Variants of a minibinder against a Streptomyces SH3b domain-containing protein

The starting design is a 77-residue minibinder that lays its strands against an SH3b domain-containing protein from Streptomyces. All structures and binding outcomes here are predicted rather than measured.

Target sequence: MALTVALAGSGVVATTGTAQAAAKGCYVTASSAKLRSKPATSSTAVGIAYKNNRCSEKDVVIRGSHFWYKVKMTTGNAKGKTGWIREDLLHTSADDVGTCTPPC

Starting binder sequence: GRRLRFLATDAAGRVAPARAPVPDDFDPAKAEVTVELRDGELVFSYSNDGRLYDRVRVDVSDPPFTGPVVVKLPVLN

Backbone model:
């Protein structure tokens, strides 16, 4: 059975949420992400964050082929904890860039 | 998918990370990257063998980046 059919038939509801509500900033995209004491997978986990938990970006470094972000969690069970998370487990400000095919 | 990563650093040590998806035929080891700082925006252009793929625009206006800008590209795995 279709949801919100009568009002959404004009497409207005889809435009109010989907594109404009596309999440920007820092949040976990993996099922889970360990917050690490150092920017290395071999370092101690000081907490665990979960998909869609939000964060504040505090620092970024390059280690090998990856960015590592020092983040403070702002939502979820890890709220208030700070640790390093590898960039492939996150959406961050690095993903909020504009792109265009020239000329631009 | 594979991504090309840029980390820009300005004279004050401020960093701006960016990552852009790359097509399968892009060779990151042969990436040619130019950067321009204009009006609070960094503009990265990346190419292989003279073929320009895309530009990546990064807002660096608050606080504003100041030149010179150094760009690092981590190697794709």
């Amino acid at each position: 059975m279709a949801l919100t059919v009568a009002l959404a038939g004009s497409g207005v509801v889809a435009t109010t949420g989907t594109a404009q509500a596309a999440a920007k900033g820092c949040y976990v995209t993996a099922s889970s992400a360990k917050l690490r004491s150092k920017p290395a997978t071999s370092s101690t986990a000081v907490g665990i964050a979960y998909k869609n938990n939000r964060c504040s970006e505090k620092d970024v470094v390059i280690r090998g082929s990856h960015f590592w972000y020092k983040v403070k969690m702002t939502t979820g069970n890890a709220k208030g904890k700070t640790g390093w998370i590898r960039e492939d487990l996150l959406h961050t400000s690095a993903d909020d860039v504009g792109t265009c095919t020239p000329p631009c | 998918g594979r991504r090309l990563r840029f980390l820009a650093t300005d004279a004050a040590g401020r960093v701006a990370p960016a990552r852009a998806p790359v097509p399968d035929d892009f060779d990151p080891a042969k990436a040619e990257v130019t950067v321009e700082l204009r009006d609070g925006e960094l503009v990265f252009s990346y190419s292989n063998d003279g073929r320009l793929y895309d530009r990546v625009r990064v807002d660096v206006s608050d606080p504003p980046f100041t030149g010179p800008v150094v760009v690092k590209l981590p190697v794709l795995n």

Binder L7, V15, P17 and P74 cover a hydrophobic patch formed by target V60, I62, F67 and Y69. Beside it, binder R3, R5 and R19 form salt bridges with an acidic pair, target E87 and D95. The binder's fifth strand pairs with the target's C-terminal stretch through backbone hydrogen bonds, from R55 to target C100 and from R57 to target G98. This design is the first baseline, the running best on which each step is built.

Step 1, R55K/P74D, leaves predicted affinity about the same and is not carried forward. Lysine preserves arginine's hydrogen bonds to the backbone of target C100 and C104 but gives up target P102. Aspartate loses proline's contacts with target I62, S65 and F67. New contacts, from binder A18 to target V97 and binder L76 to target E87, may compensate.

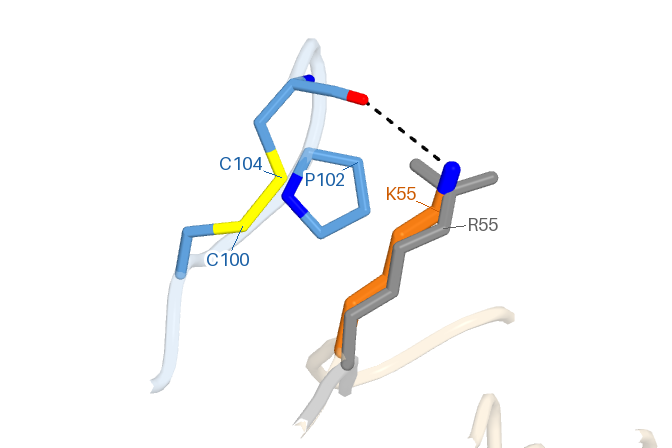
R55K beside target C100, P102 and C104, with the old side chain gray, the new one orange and target residues blue. In every panel, a dashed line is a polar contact in that particular model; only those that persist from model to model count as bonds in the text.

Step 2, A18V/P74H, is expected to reduce affinity greatly. Binder A18 only grazes target F67, A94 and V97, while P74 rests on the hydrophobic patch. Both replacements are bulkier and might crowd the interface, but the variant cannot be placed reliably.

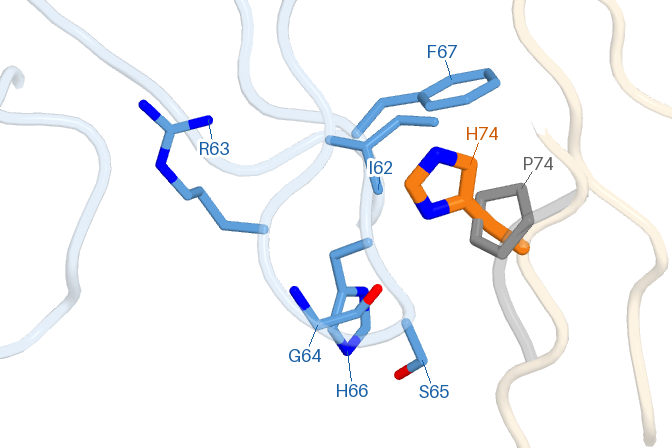
P74H laid onto the baseline pose, near target I62, S65 and F67.

In step 3, P17R/R19K, predicted affinity is much lower. No dependable complex emerges. Binder P17 normally nestles against target F67, Y69 and A94, a largely nonpolar site that probably suits a long, charged arginine poorly. Lysine keeps the charge at binder position 19, and its own effect cannot be separated here.

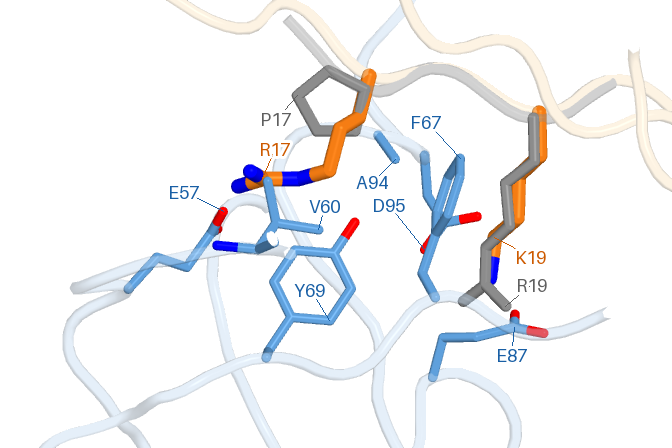
P17R/R19K superimposed on the baseline pose, with target F67, Y69, E87 and D95.

Step 4, P17Y/D54S, is expected to give a far weaker binder. Tyrosine may be too large for the proline site, while serine shortens a residue that touches target C100 and hydrogen-bonds to target T101. The new contacts are uncertain.

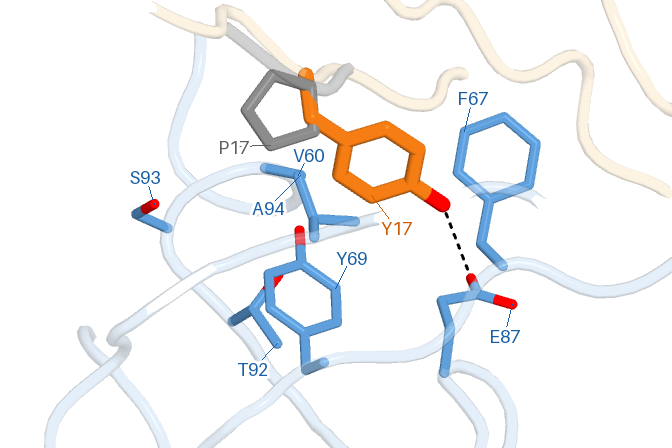
P17Y among target V60, F67, Y69 and A94.

Step 5, R19F/L52F, is computed to be strongly unfavorable, with no clear binding mode. Phenylalanine cannot reproduce the salt bridges from binder R19 to target E87 and D95, a plausible cost. The second change enlarges a residue lying against target P102.

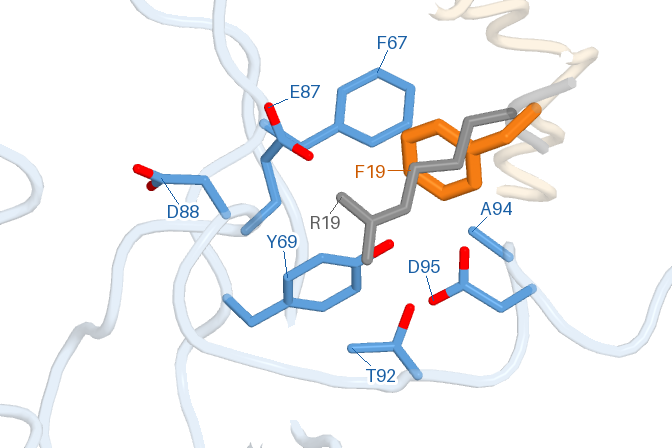
R19F overlaid on the baseline pose, near target E87, A94 and D95.

With R19F/D54I in step 6, predicted affinity is again much lower. The arginine's charge is gone, and isoleucine has no polar group to offer target T101. The complex is unresolved, but the shared R19F suggests that this acidic site disfavors a nonpolar partner.

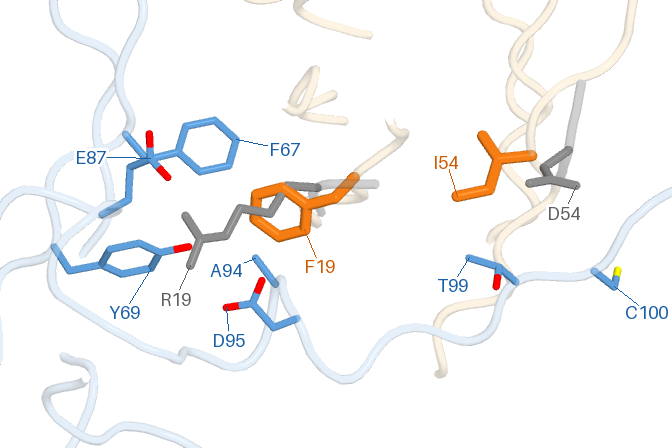
R19F/D54I laid onto the baseline pose, with target E87, D95, T99 and C100.

Step 7, R5V/F6W, is expected to reduce affinity sharply. Binder R5 lies against target F67 and pairs with target E87, and valine has neither its reach nor its charge. Tryptophan adds bulk where binder F6 only brushes target F67. Without a reliable structure, either change could be responsible.

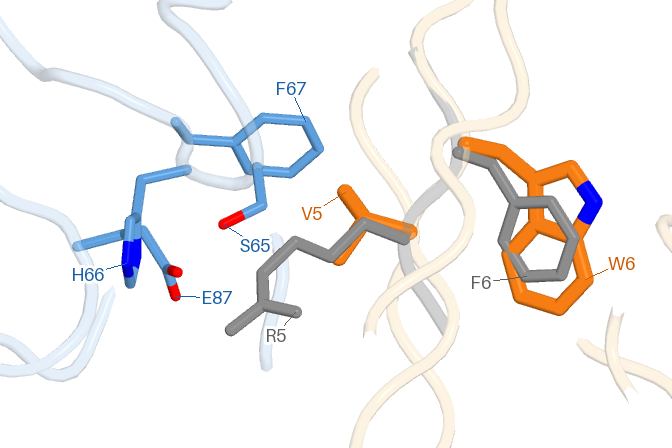
R5V/F6W set onto the baseline pose, beside target S65, H66, F67 and E87.

Step 8, P74D/N77D, is expected to yield a weaker binder. Its placement is uncertain. Because P74D is tolerated alongside R55K, the difference may lie in a second negative charge in this binder loop, where N77 skims target S65, or in the absence of R55K.

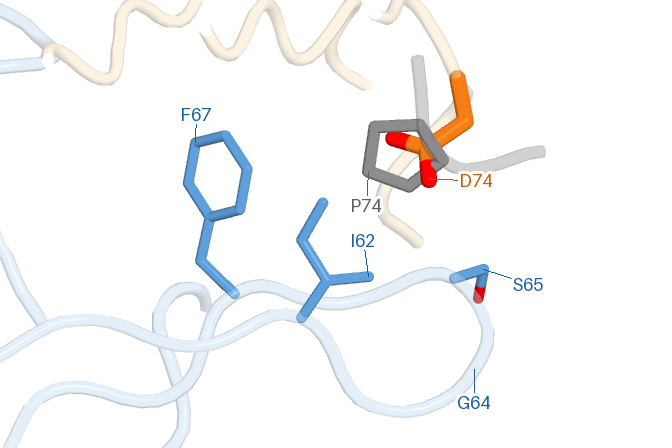
P74D overlaid on the baseline pose, near target I62, G64, S65 and F67.

In step 9, R19V/V56N is computed to be highly unfavorable. Valine cannot form the salt bridges of binder R19, and asparagine puts a polar amide where binder V56 meets the nonpolar target V97. Both are plausible mismatches, although no trustworthy pose confirms either.

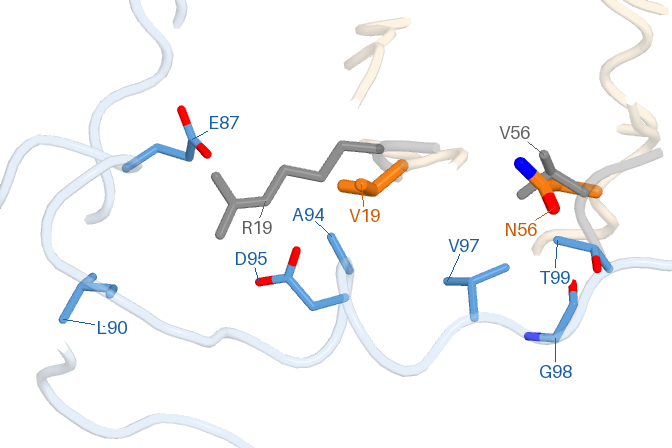
R19V/V56N with target E87, D95, V97 and G98.

Step 10, A18S/P74A, lowers predicted affinity. Serine adds polarity at a marginal, nonpolar contact, and alanine may loosen the loop that proline holds against target I62 and F67. The variant's contacts are too uncertain to settle the cause.

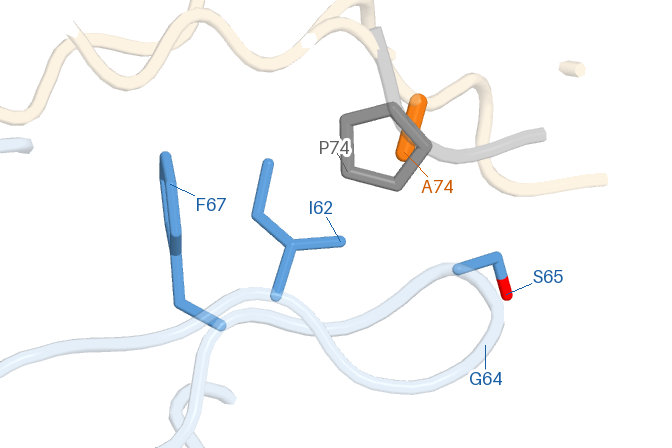
P74A beside target I62, G64, S65 and F67.

Step 11, F6L/P17L, is expected to produce a much weaker binder, with no well-defined complex. Binder F6 hardly reaches the target, whereas P17 sits directly on its aromatic residues. Together with the arginine and tyrosine variants, this suggests that position 17 needs proline's compact shape or fixed backbone.

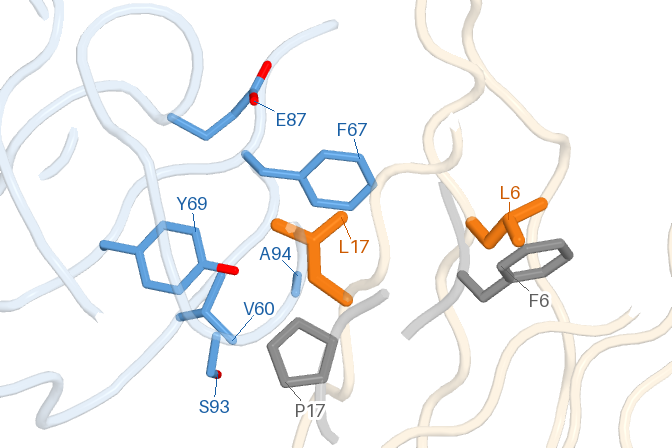
F6L/P17L near target V60, F67, Y69 and A94.

Step 12, F6L/L52E, is expected to enhance affinity greatly and becomes the baseline. The local contacts do not explain the gain: binder L6 still only brushes target F67, and E52 rests on target P102 as leucine did. Elsewhere, binder R38 gains a hydrogen bond to the backbone of target C104, while binder D54 and R57 add packing against target T101 and C100, respectively. The pair may seat the binder better along the target's C-terminal stretch, but neither change can be credited alone.

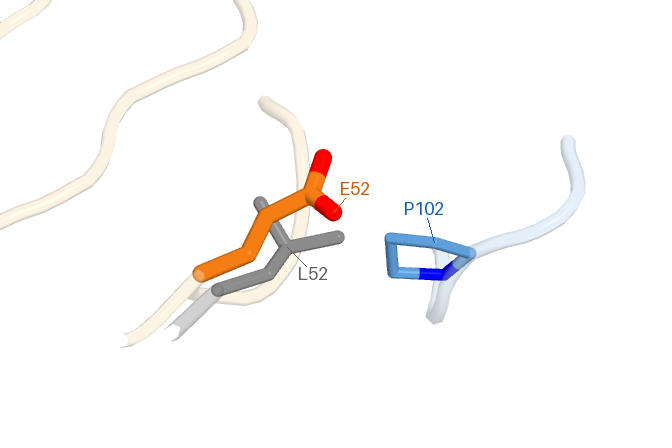
L52E beside target P102.

For step 13, R57P/P74S, predicted affinity is far lower than that of the new baseline. Proline lacks an amide hydrogen and fits strands poorly, so it probably disrupts the pairing of binder position 57 with target G98. Serine also replaces the ring that meets target I62 and S65. No reliable arrangement is found.

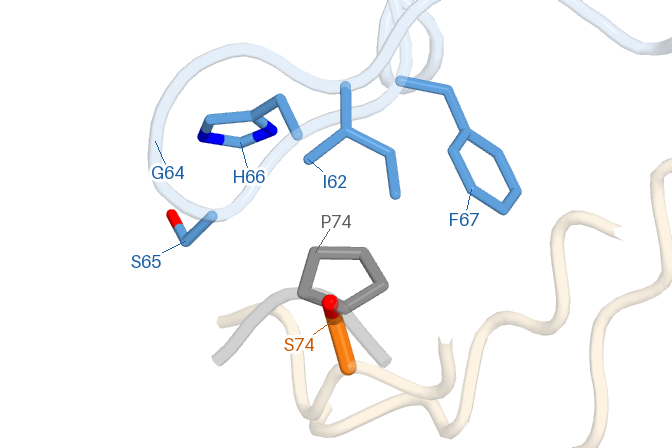
P74S superimposed on the baseline pose, with target I62, S65 and F67.

Step 14, E52V/V75Y, is computed to be very unfavorable. Valine still touches target P102, and tyrosine rests on target S65, which binder V75 scarcely reached. However, binder R38 loses its bond to target C104. Binder D54 leaves target C100 and trades its hydrogen bond to target T101 for one to that residue's backbone. These losses may outweigh the added contacts, including one from binder R5 to target S65.

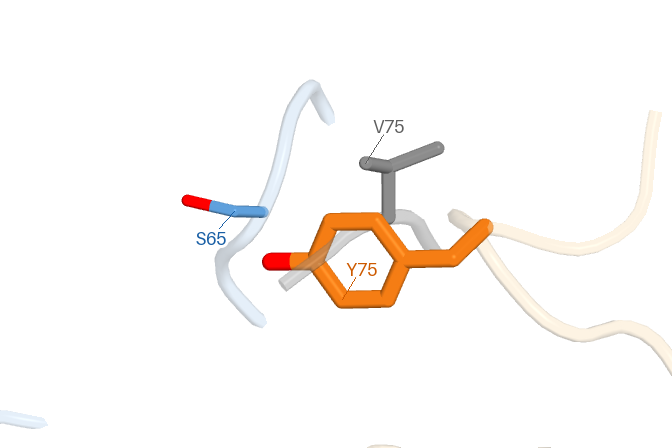
V75Y beside target S65, with the old binder laid onto the new pose.

Step 15, L7K/P17L, is expected to reduce affinity substantially. Lysine brings a charge to where binder L7 covers target I62 and F67, and leucine again displaces the proline. Both probably disturb packing on the hydrophobic patch, though the variant's position is unclear.

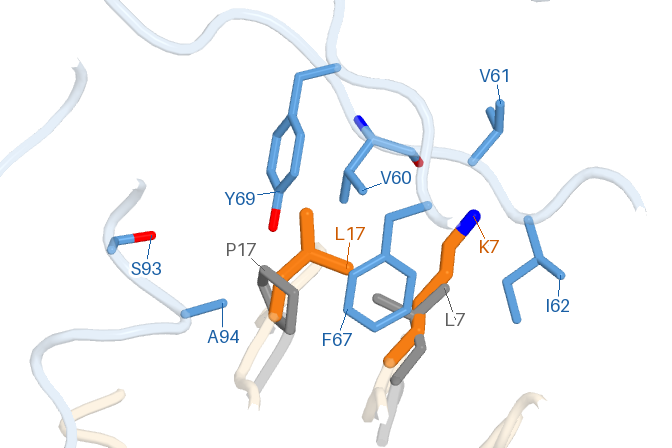
L7K/P17L set onto the baseline pose, among target V60, I62, F67 and Y69.

In step 16, R19K/V75I, predicted affinity is higher, and both changes are kept. Lysine retains the salt bridges to target E87 and D95 and the backbone bond to target A94. It also packs against that alanine, while giving up the hydrogen bond to target L90. Isoleucine reaches target I62, S65 and H66, where valine made only glancing contact with the surface. The added packing may outweigh the lost bonds, including one from binder R5 to target S65. Tolerance of lysine here also points to P17R as the likelier problem in step 3.

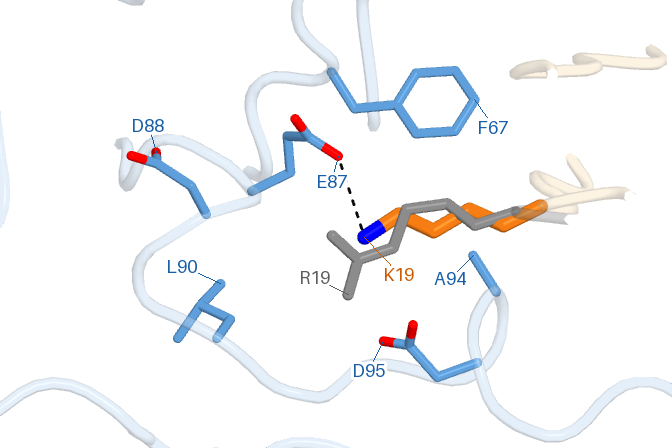
R19K with target F67, E87, L90, A94 and D95.

The best design overall carries F6L/R19K/L52E/V75I. It has a confidently modelled interface and is expected to be a far stronger binder than the start.

Final binder sequence: GRRLRLLATDAAGRVAPAKAPVPDDFDPAKAEVTVELRDGELVFSYSNDGREYDRVRVDVSDPPFTGPVVVKLPILN

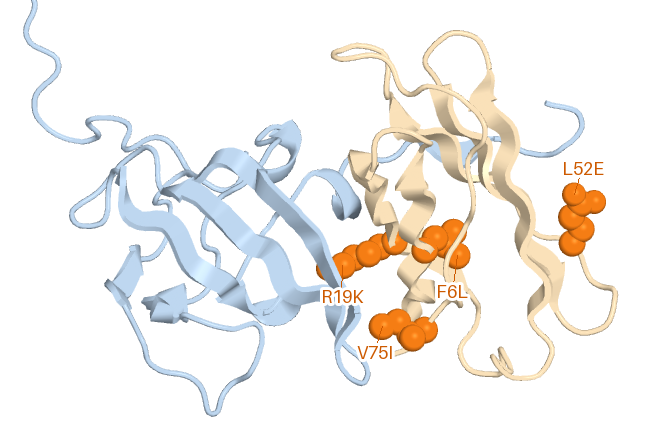
The whole final complex, with the target pale blue, the binder pale orange and side chains that differ from the start as orange spheres.

For this target, the predictions favor compact nonpolar side chains over its V60, I62, F67 and Y69, supplied by binder L7, V15 and P17, with I75 at the edge. They favor long, positively charged side chains at binder positions 3, 5 and 19, facing target E87 and D95, and either arginine or lysine serves at 19. They also favor an intact binder strand at positions 55 to 58, with valines against target V97 and nearby hydrogen bonds from binder D54 and R38. Binder L6 and E52 are favored as a pair, for reasons the contacts leave open.

Because changes come in pairs, the cautions are inferences. The predictions argue against bulky or charged replacements for binder P17, charge at position 7, nonpolar residues at 5, 19 or 54, a polar residue at 56, and proline in the pairing strand.